The target is the protein archease from Thermoprotei, possibly just one domain of it.

Target sequence: MKVKYRFLDHPADAFIEAYGDSLEELLENSALAMFDVMVDVSKVEPKVEREVEAKGFDLENLLYNWLEEWLFYYYSESLVFSRFKVEQIVKRNEEYTVKAKGWGEFFNPEKHEPEVEVKAATYCQMFIGKVNDKWIARFILDI

Starting binder sequence: GEEEREELRQRVLRLIEEALEVVEEVLERGADNVPGARWNDFELYGVRHVLKHARRKVQSGEGLEEYRAEVRELLEALREQRALQ

Folding the sequences together gives this model.
């Protein structure tokens, strides 16, 4: 059994620890965790495809921008996502670029069991790195 | 040329930063139940995400003219809402 993420205790916001066997998988699981804060992702059908390209000057900036790209779709198109695939990560001149696809559907409050809205990703207590051959990220989402 | 395009990019980034500052100011004061307001708090989180997205694209040099137009319209509307608060 492979745990993708867990929610940590926090008095006011959502605090997530996500995991992956690779950076690609870590990013996929981090995005999934973010939507699981807002809805029951098991109720989100992967019917509508969208793409993102996220860049970062270091891993923390990359994680922040990665989450914000998906959150942009939530606010601009009312989309929620339940499946992600990172297709490419490249690093050139100290800049990371991630290209990925995600699948979900238009938000439906009667189907998706909404809980709380994520207003933004934050850098608060953010960690991202490889620990004992596992990729781990911790991040706080402003709710 | 390249220099003119870079100057345009910097001008658009300054517009975006100004718009983001106004959004934060309006959100801090609270936009829910303000008579005549175009946006409530939830809608302003969306405007902020649109502006942050525009910033990321303009930093990469994409769509400068289109984002300039969109950001100018948003900034004017944000200033009008700030004036209500």
């Amino acid at each position: 059994m492979k745990v993708k993420y867990r929610f940590l205790d926090h008095p006011a916001d959502a605090f997530i620890e996500a995991y992956g066997d690779s950076l690609e998988e870590l990013l996929e699981n981090s995005a999934l965790a973010m939507f699981d804060v807002m809805v029951d992702v098991s109720k989100v059908e992967p019917k509508v495809e969208r793409e993102v390209e996220a860049k970062g000057f270091d891993l923390e900036n990359l994680l922040y921008n990665w989450l914000e790209e998906w959150l942009f779709y939530y606010y601009s198109e009312s989309l929620v996502f339940s499946r992600f695939k990172v297709e490419q990560i490249v690093k050139r001149n100290e800049e990371y670029t991630v290209k990925a696809k995600g699948w979900g559907e238009f938000f439906n409050p009667e189907k998706h069991e909404p809980e709380v809205e994520v207003k933004a990703a934050t850098y608060c207590q953010m960690f991202i790195g490889k620990v004992n051959d596992k990729w781990i990220a911790r991040f706080i989402l402003d709710i | 040329g390249e220099e003119e395009r870079e100057e345009l990019r910097q001008r658009v980034l300054r517009l975006i930063e100004e718009a983001l500052e106004v959004v934060e100011e309006v959100l801090e004061r609270g936009a829910d139940n303000v008579p005549g307001a175009r946006w409530n708090d939830f809608e302003l989180y969306g405007v902020r995400h649109v502006l942050k997205h525009a910033r990321r694209k303009v930093q990469s040099g994409e769509g400068l003219e289109e984002y300039r137009a969109e950001v100018r319209e948003l900034l004017e509307a944000l200033r009008e809402q700030r004036a209500l608060q």

Every structure and outcome here is a computational prediction, with nothing measured in the lab.

The first mutant changes binder phenylalanine 42 to arginine, and predicted affinity is higher. Phe42, on the binder's second helix, lies against the target's Tyr75 and Glu117. Arginine keeps both contacts and adds a salt bridge to Glu117, while binder Arg56 settles against target Glu69. The site seems to suit a side chain with a greasy stem for the ring and a positive tip for the acid. This mutant becomes the running best.

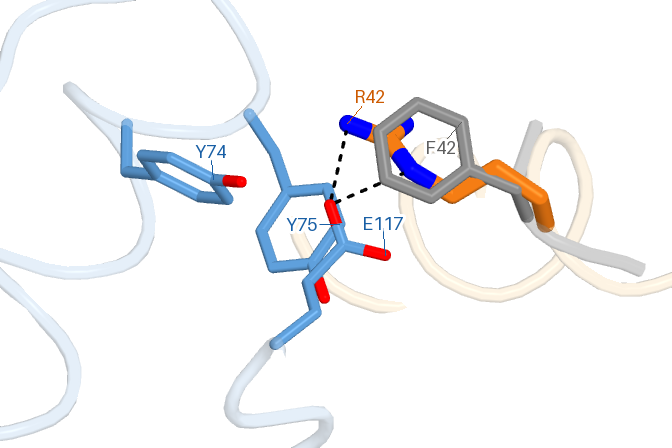
Phenylalanine 42 to arginine near target Tyr74, Tyr75 and Glu117, with the old side chain gray, the new one orange and target residues blue. Each close-up shows one of several predicted models, with close polar atoms joined by dashes; the description keeps to bonds found in a majority of the models.

Changing binder asparagine 33 to aspartate is predicted to be neutral. Neither side chain at this loop position makes a lasting contact with the target, so the added charge has no obvious partner. The running best keeps Asn33.

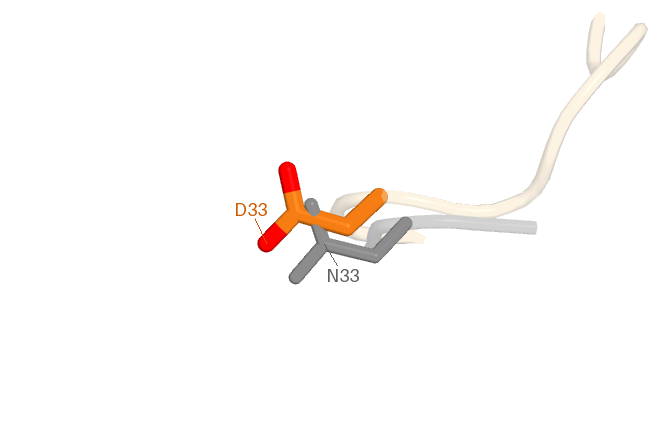
Asparagine 33 to aspartate, with no target residue near enough to draw.

With binder arginine 56 to lysine, predicted affinity is much lower. Arg56, on the second helix, rests along the target's helical residues Asn65, Glu68 and Glu69 and forms a salt bridge with the last. Lysine keeps the bridge but loses the packing, and binder Arg42 also slips off target Tyr75. Charge alone is evidently not enough, and the broad, flat guanidinium group probably matters too.

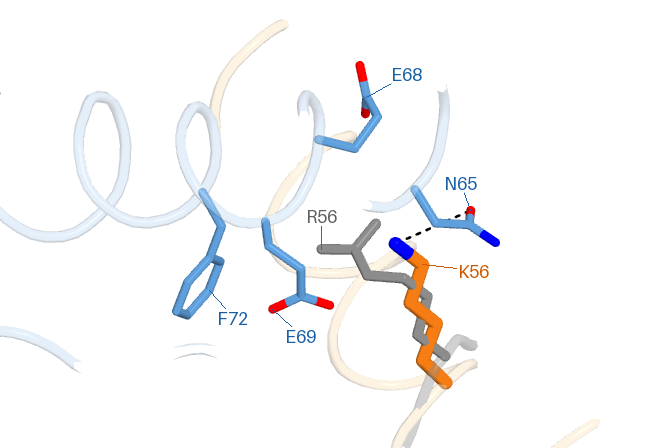
Arginine 56 to lysine, with target Asn65, Glu68, Glu69 and Phe72.

The replacement of binder histidine 53 to serine comes out far behind in the prediction. His53, a helical turn from Arg56, sets its ring against the target's Phe72. Serine is presumably too small to cover that aromatic surface, though the mutant cannot be placed on the target reliably enough to read its contacts.

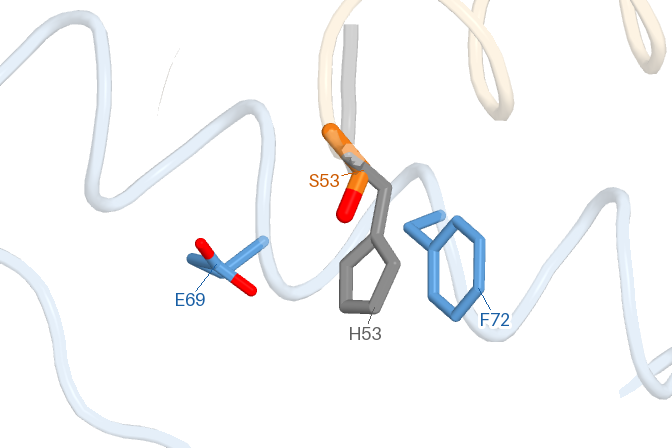
Histidine 53 to serine, with target Glu69 and Phe72.

Binder lysine 52 to leucine is predicted to be harmful. The lysine reaches from the second helix to hydrogen-bond with the target's Tyr64. Leucine has no polar group to do that and only grazes target Glu68, so a specific interaction appears to be traded for very little packing.

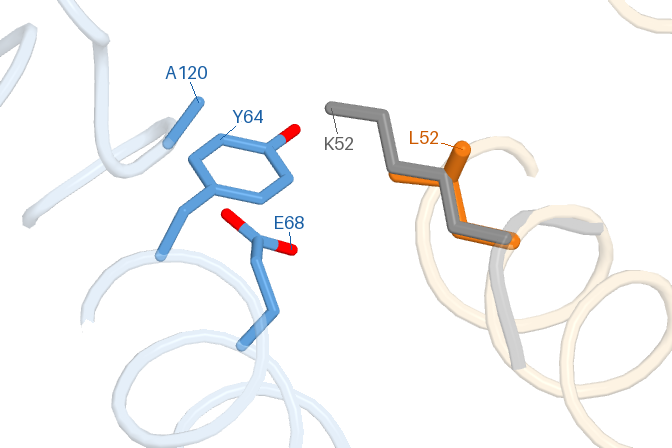
Lysine 52 to leucine, with target Tyr64, Glu68 and Ala120.

Two binder replacements come together next, lysine 52 to proline and arginine 56 to tyrosine, and the pair is predicted to be strongly deleterious. No dependable binding arrangement emerges. Proline cannot make the hydrogen bond to target Tyr64 and tends to disrupt a helix, while tyrosine cannot make the salt bridge to target Glu69. This mutant alone cannot divide the blame between them.

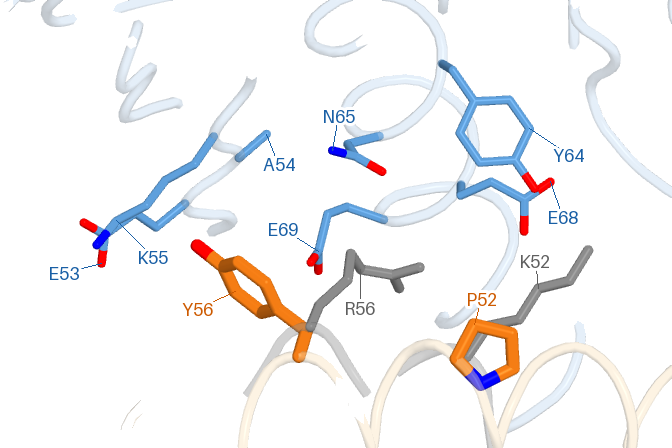
Lysine 52 to proline and arginine 56 to tyrosine, with target Glu53, Lys55, Tyr64, Asn65, Glu68 and Glu69.

Changing binder tyrosine 45 to glutamine leaves predicted affinity far lower. Tyr45, on the second helix, lies against the target's Tyr75 and against Lys119 on a target strand, and also hydrogen-bonds to that lysine. With glutamine, the binder's position becomes uncertain. A smaller, flexible amide probably cannot match the tyrosine's combination of surface and reach.

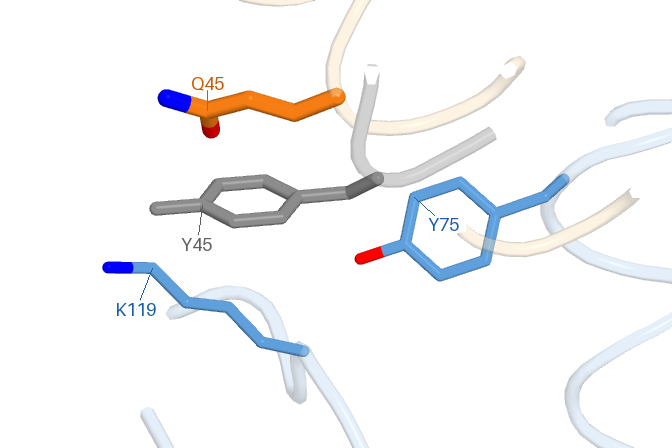
Tyrosine 45 to glutamine, with target Tyr75 and Lys119.

For binder histidine 53 to arginine, the prediction puts the mutant far behind. Arginine still contacts target Phe72, as histidine does, and even adds a salt bridge to target Glu69, so the contacts do not explain the loss. One possibility is that the site needs a compact ring, and that a long cation fits poorly beside binder Arg56, which already pairs with Glu69.

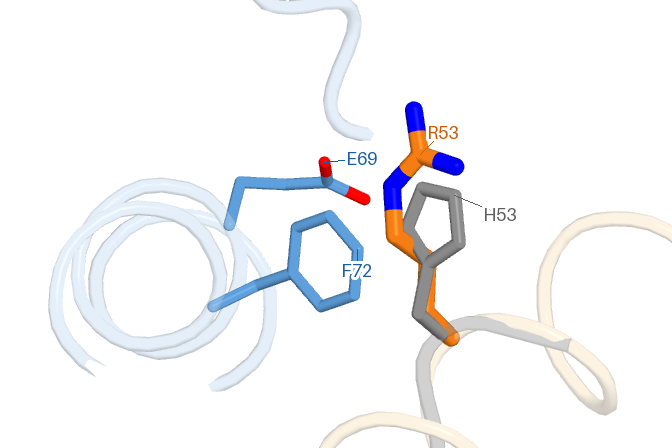
Histidine 53 to arginine, with target Glu69 and Phe72.

Binder valine 50 to lysine is predicted to be very harmful. Both side chains only brush the target's Phe72 from the second helix, so the contacts say little. Space beside that ring may be limited, and a charge would be an added burden in such a nonpolar spot.

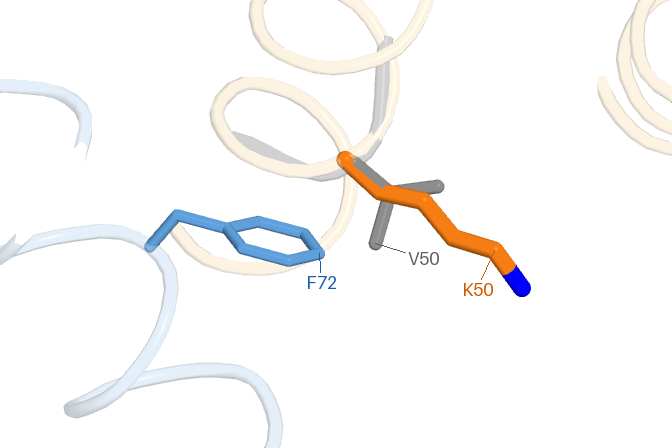
Valine 50 to lysine, with target Phe72.

Predicted affinity is much lower with binder tyrosine 45 to histidine. The histidine ring still lies against target Tyr75 and Lys119, but the hydrogen bond to Lys119 is gone. Taken with the glutamine mutant, this suggests that neither a polar group nor a ring is enough by itself, and that tyrosine's size and hydroxyl suit the site.

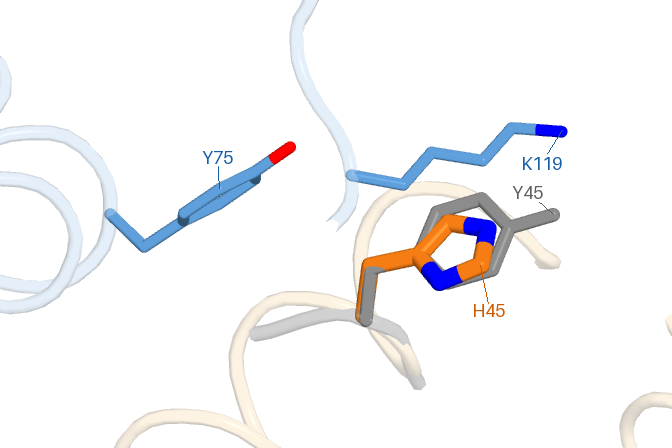
Tyrosine 45 to histidine, with target Tyr75 and Lys119.

On its own, binder arginine 56 to tyrosine comes out far behind in the prediction. Where arginine spans target Asn65, Glu68 and Glu69, tyrosine leaves the complex without a trustworthy geometry. A bulky, neutral ring seems a poor match for this acidic patch. This replacement could therefore account for the earlier double mutant's result, leaving the proline's own effect unknown.

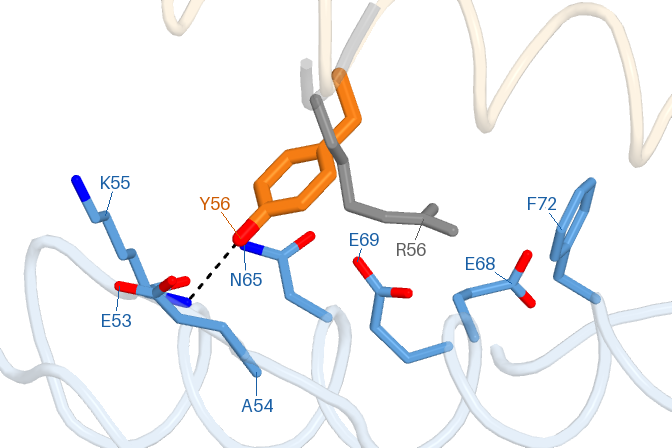
Arginine 56 to tyrosine, with target Glu53, Lys55, Asn65, Glu68, Glu69 and Phe72.

Combining binder valine 26 to leucine with glutamine 59 to glutamate is predicted to be harmless, with no real gain. Position 26 is on the first helix and 59 on the second, and neither engages the target consistently before or after. The pair is not carried forward.

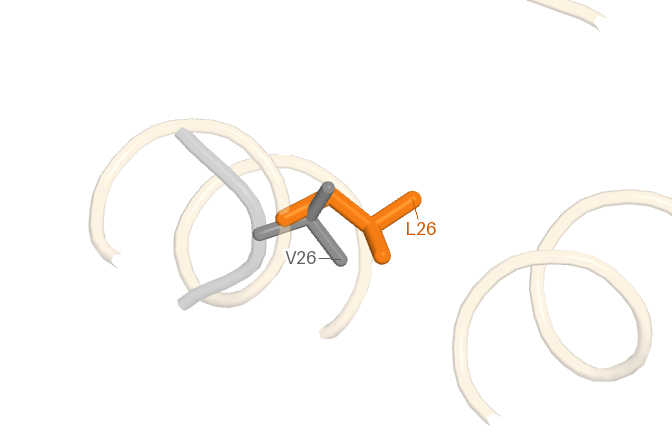
Valine 26 to leucine, with no target residue close enough to show.

Binder asparagine 33 to aspartate together with serine 60 to aspartate comes out ahead in the prediction. Position 33 again stays clear of the target. Ser60, toward the end of the second helix, only skims Lys55 on a target strand, whereas Asp60 rests against it and forms a salt bridge. Since Asp33 alone was neutral in the same background, the new charge pair is the likely source of the gain. Both replacements join Arg42 in the running best.

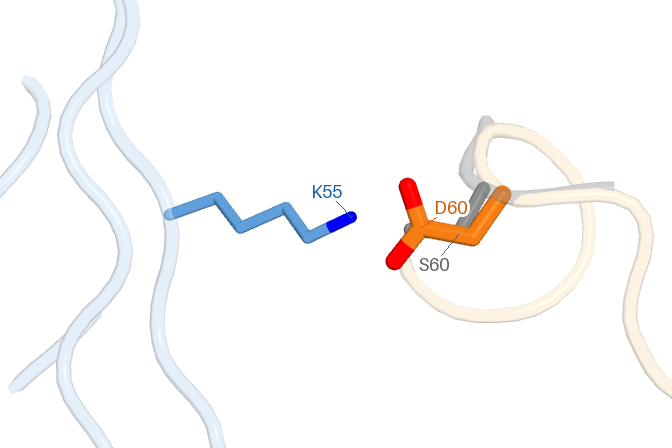
Serine 60 to aspartate, with target Lys55.

With binder valine 50 to leucine, predicted affinity is lower. Leucine, like valine, makes only glancing contact with target Phe72. The like-charge approach of binder Glu62 to target Glu53 disappears, which would hardly explain a loss. As lysine also fared poorly here, the position may prefer a short side chain, with leucine the milder misfit because it is uncharged.

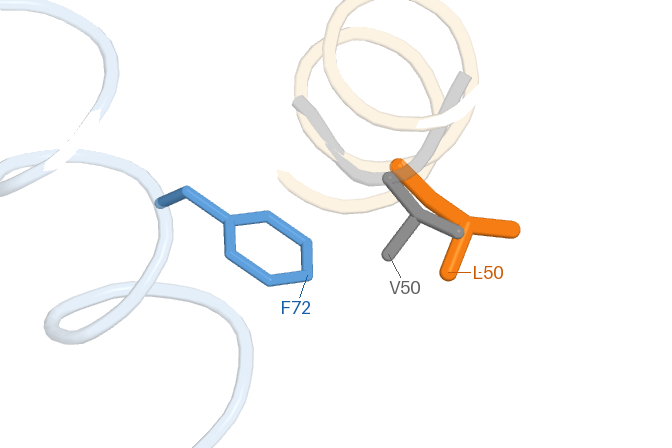
Valine 50 to leucine, with target Phe72.

Changing binder histidine 49 to valine is predicted to be beneficial. His49, in the middle of the binding face, touches target Leu71 and Tyr75 and hydrogen-bonds to the backbone of target Lys119. Valine gives up that bond but nestles against Leu71, Phe72 and Tyr75 together. Binder Val50 now also meets Phe72 properly, although binder Tyr45 loses contact with Tyr75. A compact hydrophobic side chain apparently lets the helix sit better on this nonpolar patch, and Val49 enters the running best.

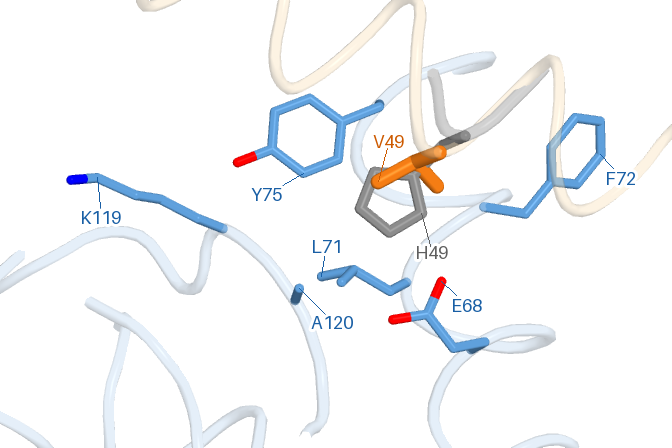
Histidine 49 to valine, with target Glu68, Leu71, Phe72, Tyr75, Lys119 and Ala120.

The pairing of binder lysine 57 to methionine and glutamate 62 to tyrosine is predicted to be highly deleterious. Lys57, on the second helix, has no persistent target contact, and Glu62, in the following loop, sits near the like-charged target Glu53. Removing that repulsion might seem useful, yet the mutant finds no convincing placement. The contacts do not explain this, and neither replacement can be singled out.

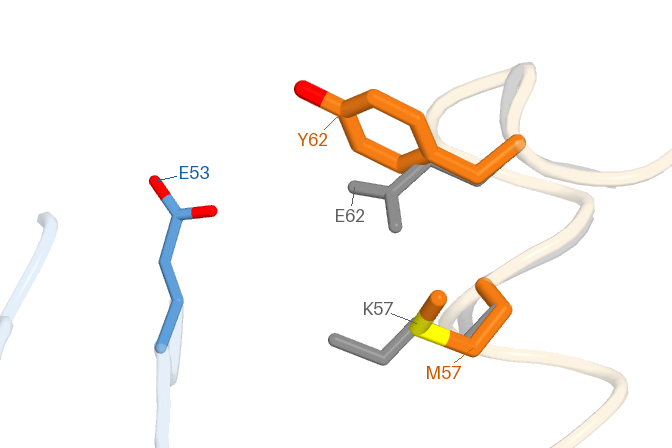
Lysine 57 to methionine and glutamate 62 to tyrosine, laid onto the earlier design's pose, with target Glu53.

Binder arginine 42 to tyrosine comes out behind in the prediction. Tyrosine keeps the contacts with target Tyr75 and Glu117 but loses the salt bridge, much like the original phenylalanine. Farther along the helix, binder Arg56 loosens from target Glu68 and Glu69, and binder Asp60 from target Lys55. Both aromatic residues trail arginine, which points to the positive charge as the advantage.

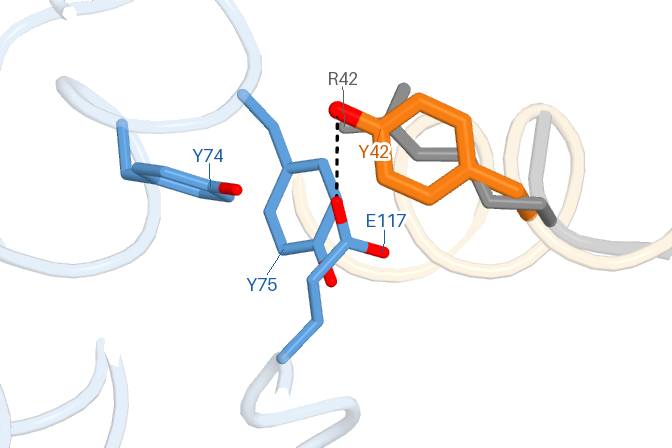
Arginine 42 to tyrosine, with target Tyr74, Tyr75 and Glu117.

Predicted affinity is lower for binder arginine 48 to glutamine. Arg48, on the second helix, only just reaches target Lys119 and Ala120, and glutamine makes no lasting contact. Binder Lys52 gains a salt bridge to target Glu68, but binder Tyr45 loses its hydrogen bond to Lys119 and binder Arg56 lies less closely against target Glu69. Arg48 may thus contribute indirectly, by holding its neighbors in position.

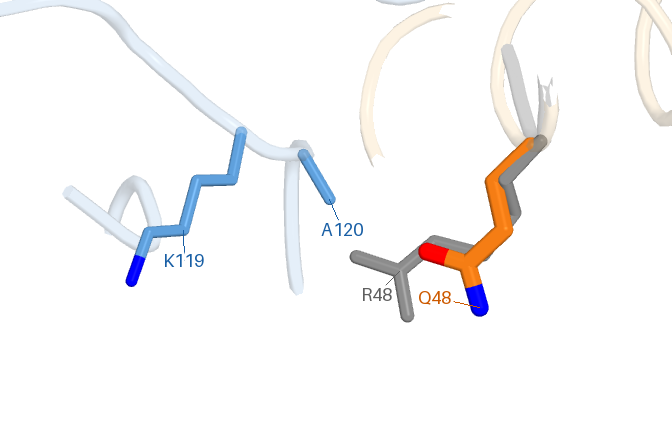
Arginine 48 to glutamine, with target Lys119 and Ala120.

The replacement of binder histidine 53 to methionine is predicted to be very harmful. In the running best, His53 both touches target Phe72 and hydrogen-bonds to target Glu69. Methionine contacts both residues but cannot make that bond. Binder Tyr45 regains target Tyr75, while binder Arg56 and Asp60 lose packing against their partners. With serine and arginine also far behind, the site seems to need histidine's particular mix of compact ring and polar nitrogen.

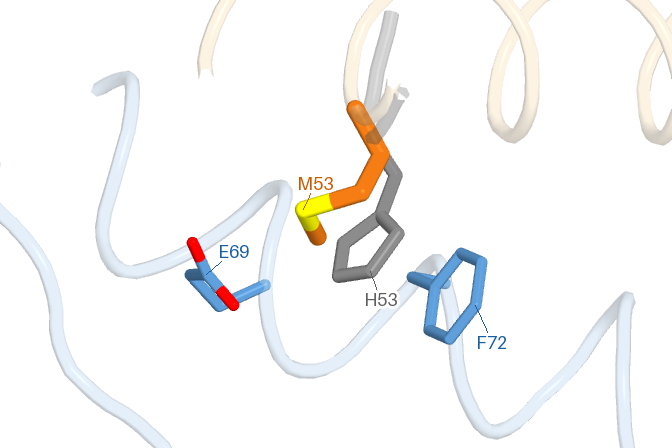
Histidine 53 to methionine, with target Glu69 and Phe72.

The best design overall carries four replacements: asparagine 33 to aspartate, phenylalanine 42 to arginine, histidine 49 to valine and serine 60 to aspartate. Its predicted affinity is much higher than that of the starting binder, and its interface is modelled with confidence.

Final binder sequence: GEEEREELRQRVLRLIEEALEVVEEVLERGADDVPGARWNDRELYGVRVVLKHARRKVQDGEGLEEYRAEVRELLEALREQRALQ

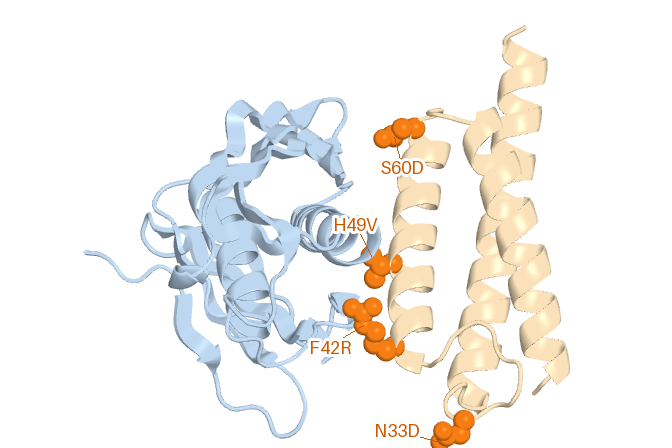
The whole final complex, with the target pale blue, the binder pale orange and the side chains that differ from the start as orange spheres.

For this target, the predictions favor one helix with a hydrophobic center and matched charges at either end. At the center, short nonpolar side chains do best: binder Val49 against the target's Leu71, Phe72 and Tyr75, and binder Val50 beside Phe72. At the ends, binder Arg42 pairs with target Glu117 and binder Asp60 with target Lys55.

Between these, the preferences are narrow. The binder does best with tyrosine at 45 for target Lys119, lysine at 52 for target Tyr64, histidine at 53 for target Glu69 and Phe72, and arginine at 56 for target Asn65, Glu68 and Glu69. Binder Arg48 is worth keeping despite its light contact, whereas the replacements tried at 26, 33 and 59 show little effect.

The predictions argue against aromatic rings at binder positions 42 and 56, longer or charged side chains at 50, smaller ones at 45, and changing 57 and 62 together to methionine and tyrosine. They also caution against judging by charge alone, since lysine at 56 and arginine at 53 each form a salt bridge to target Glu69 and still come out far behind.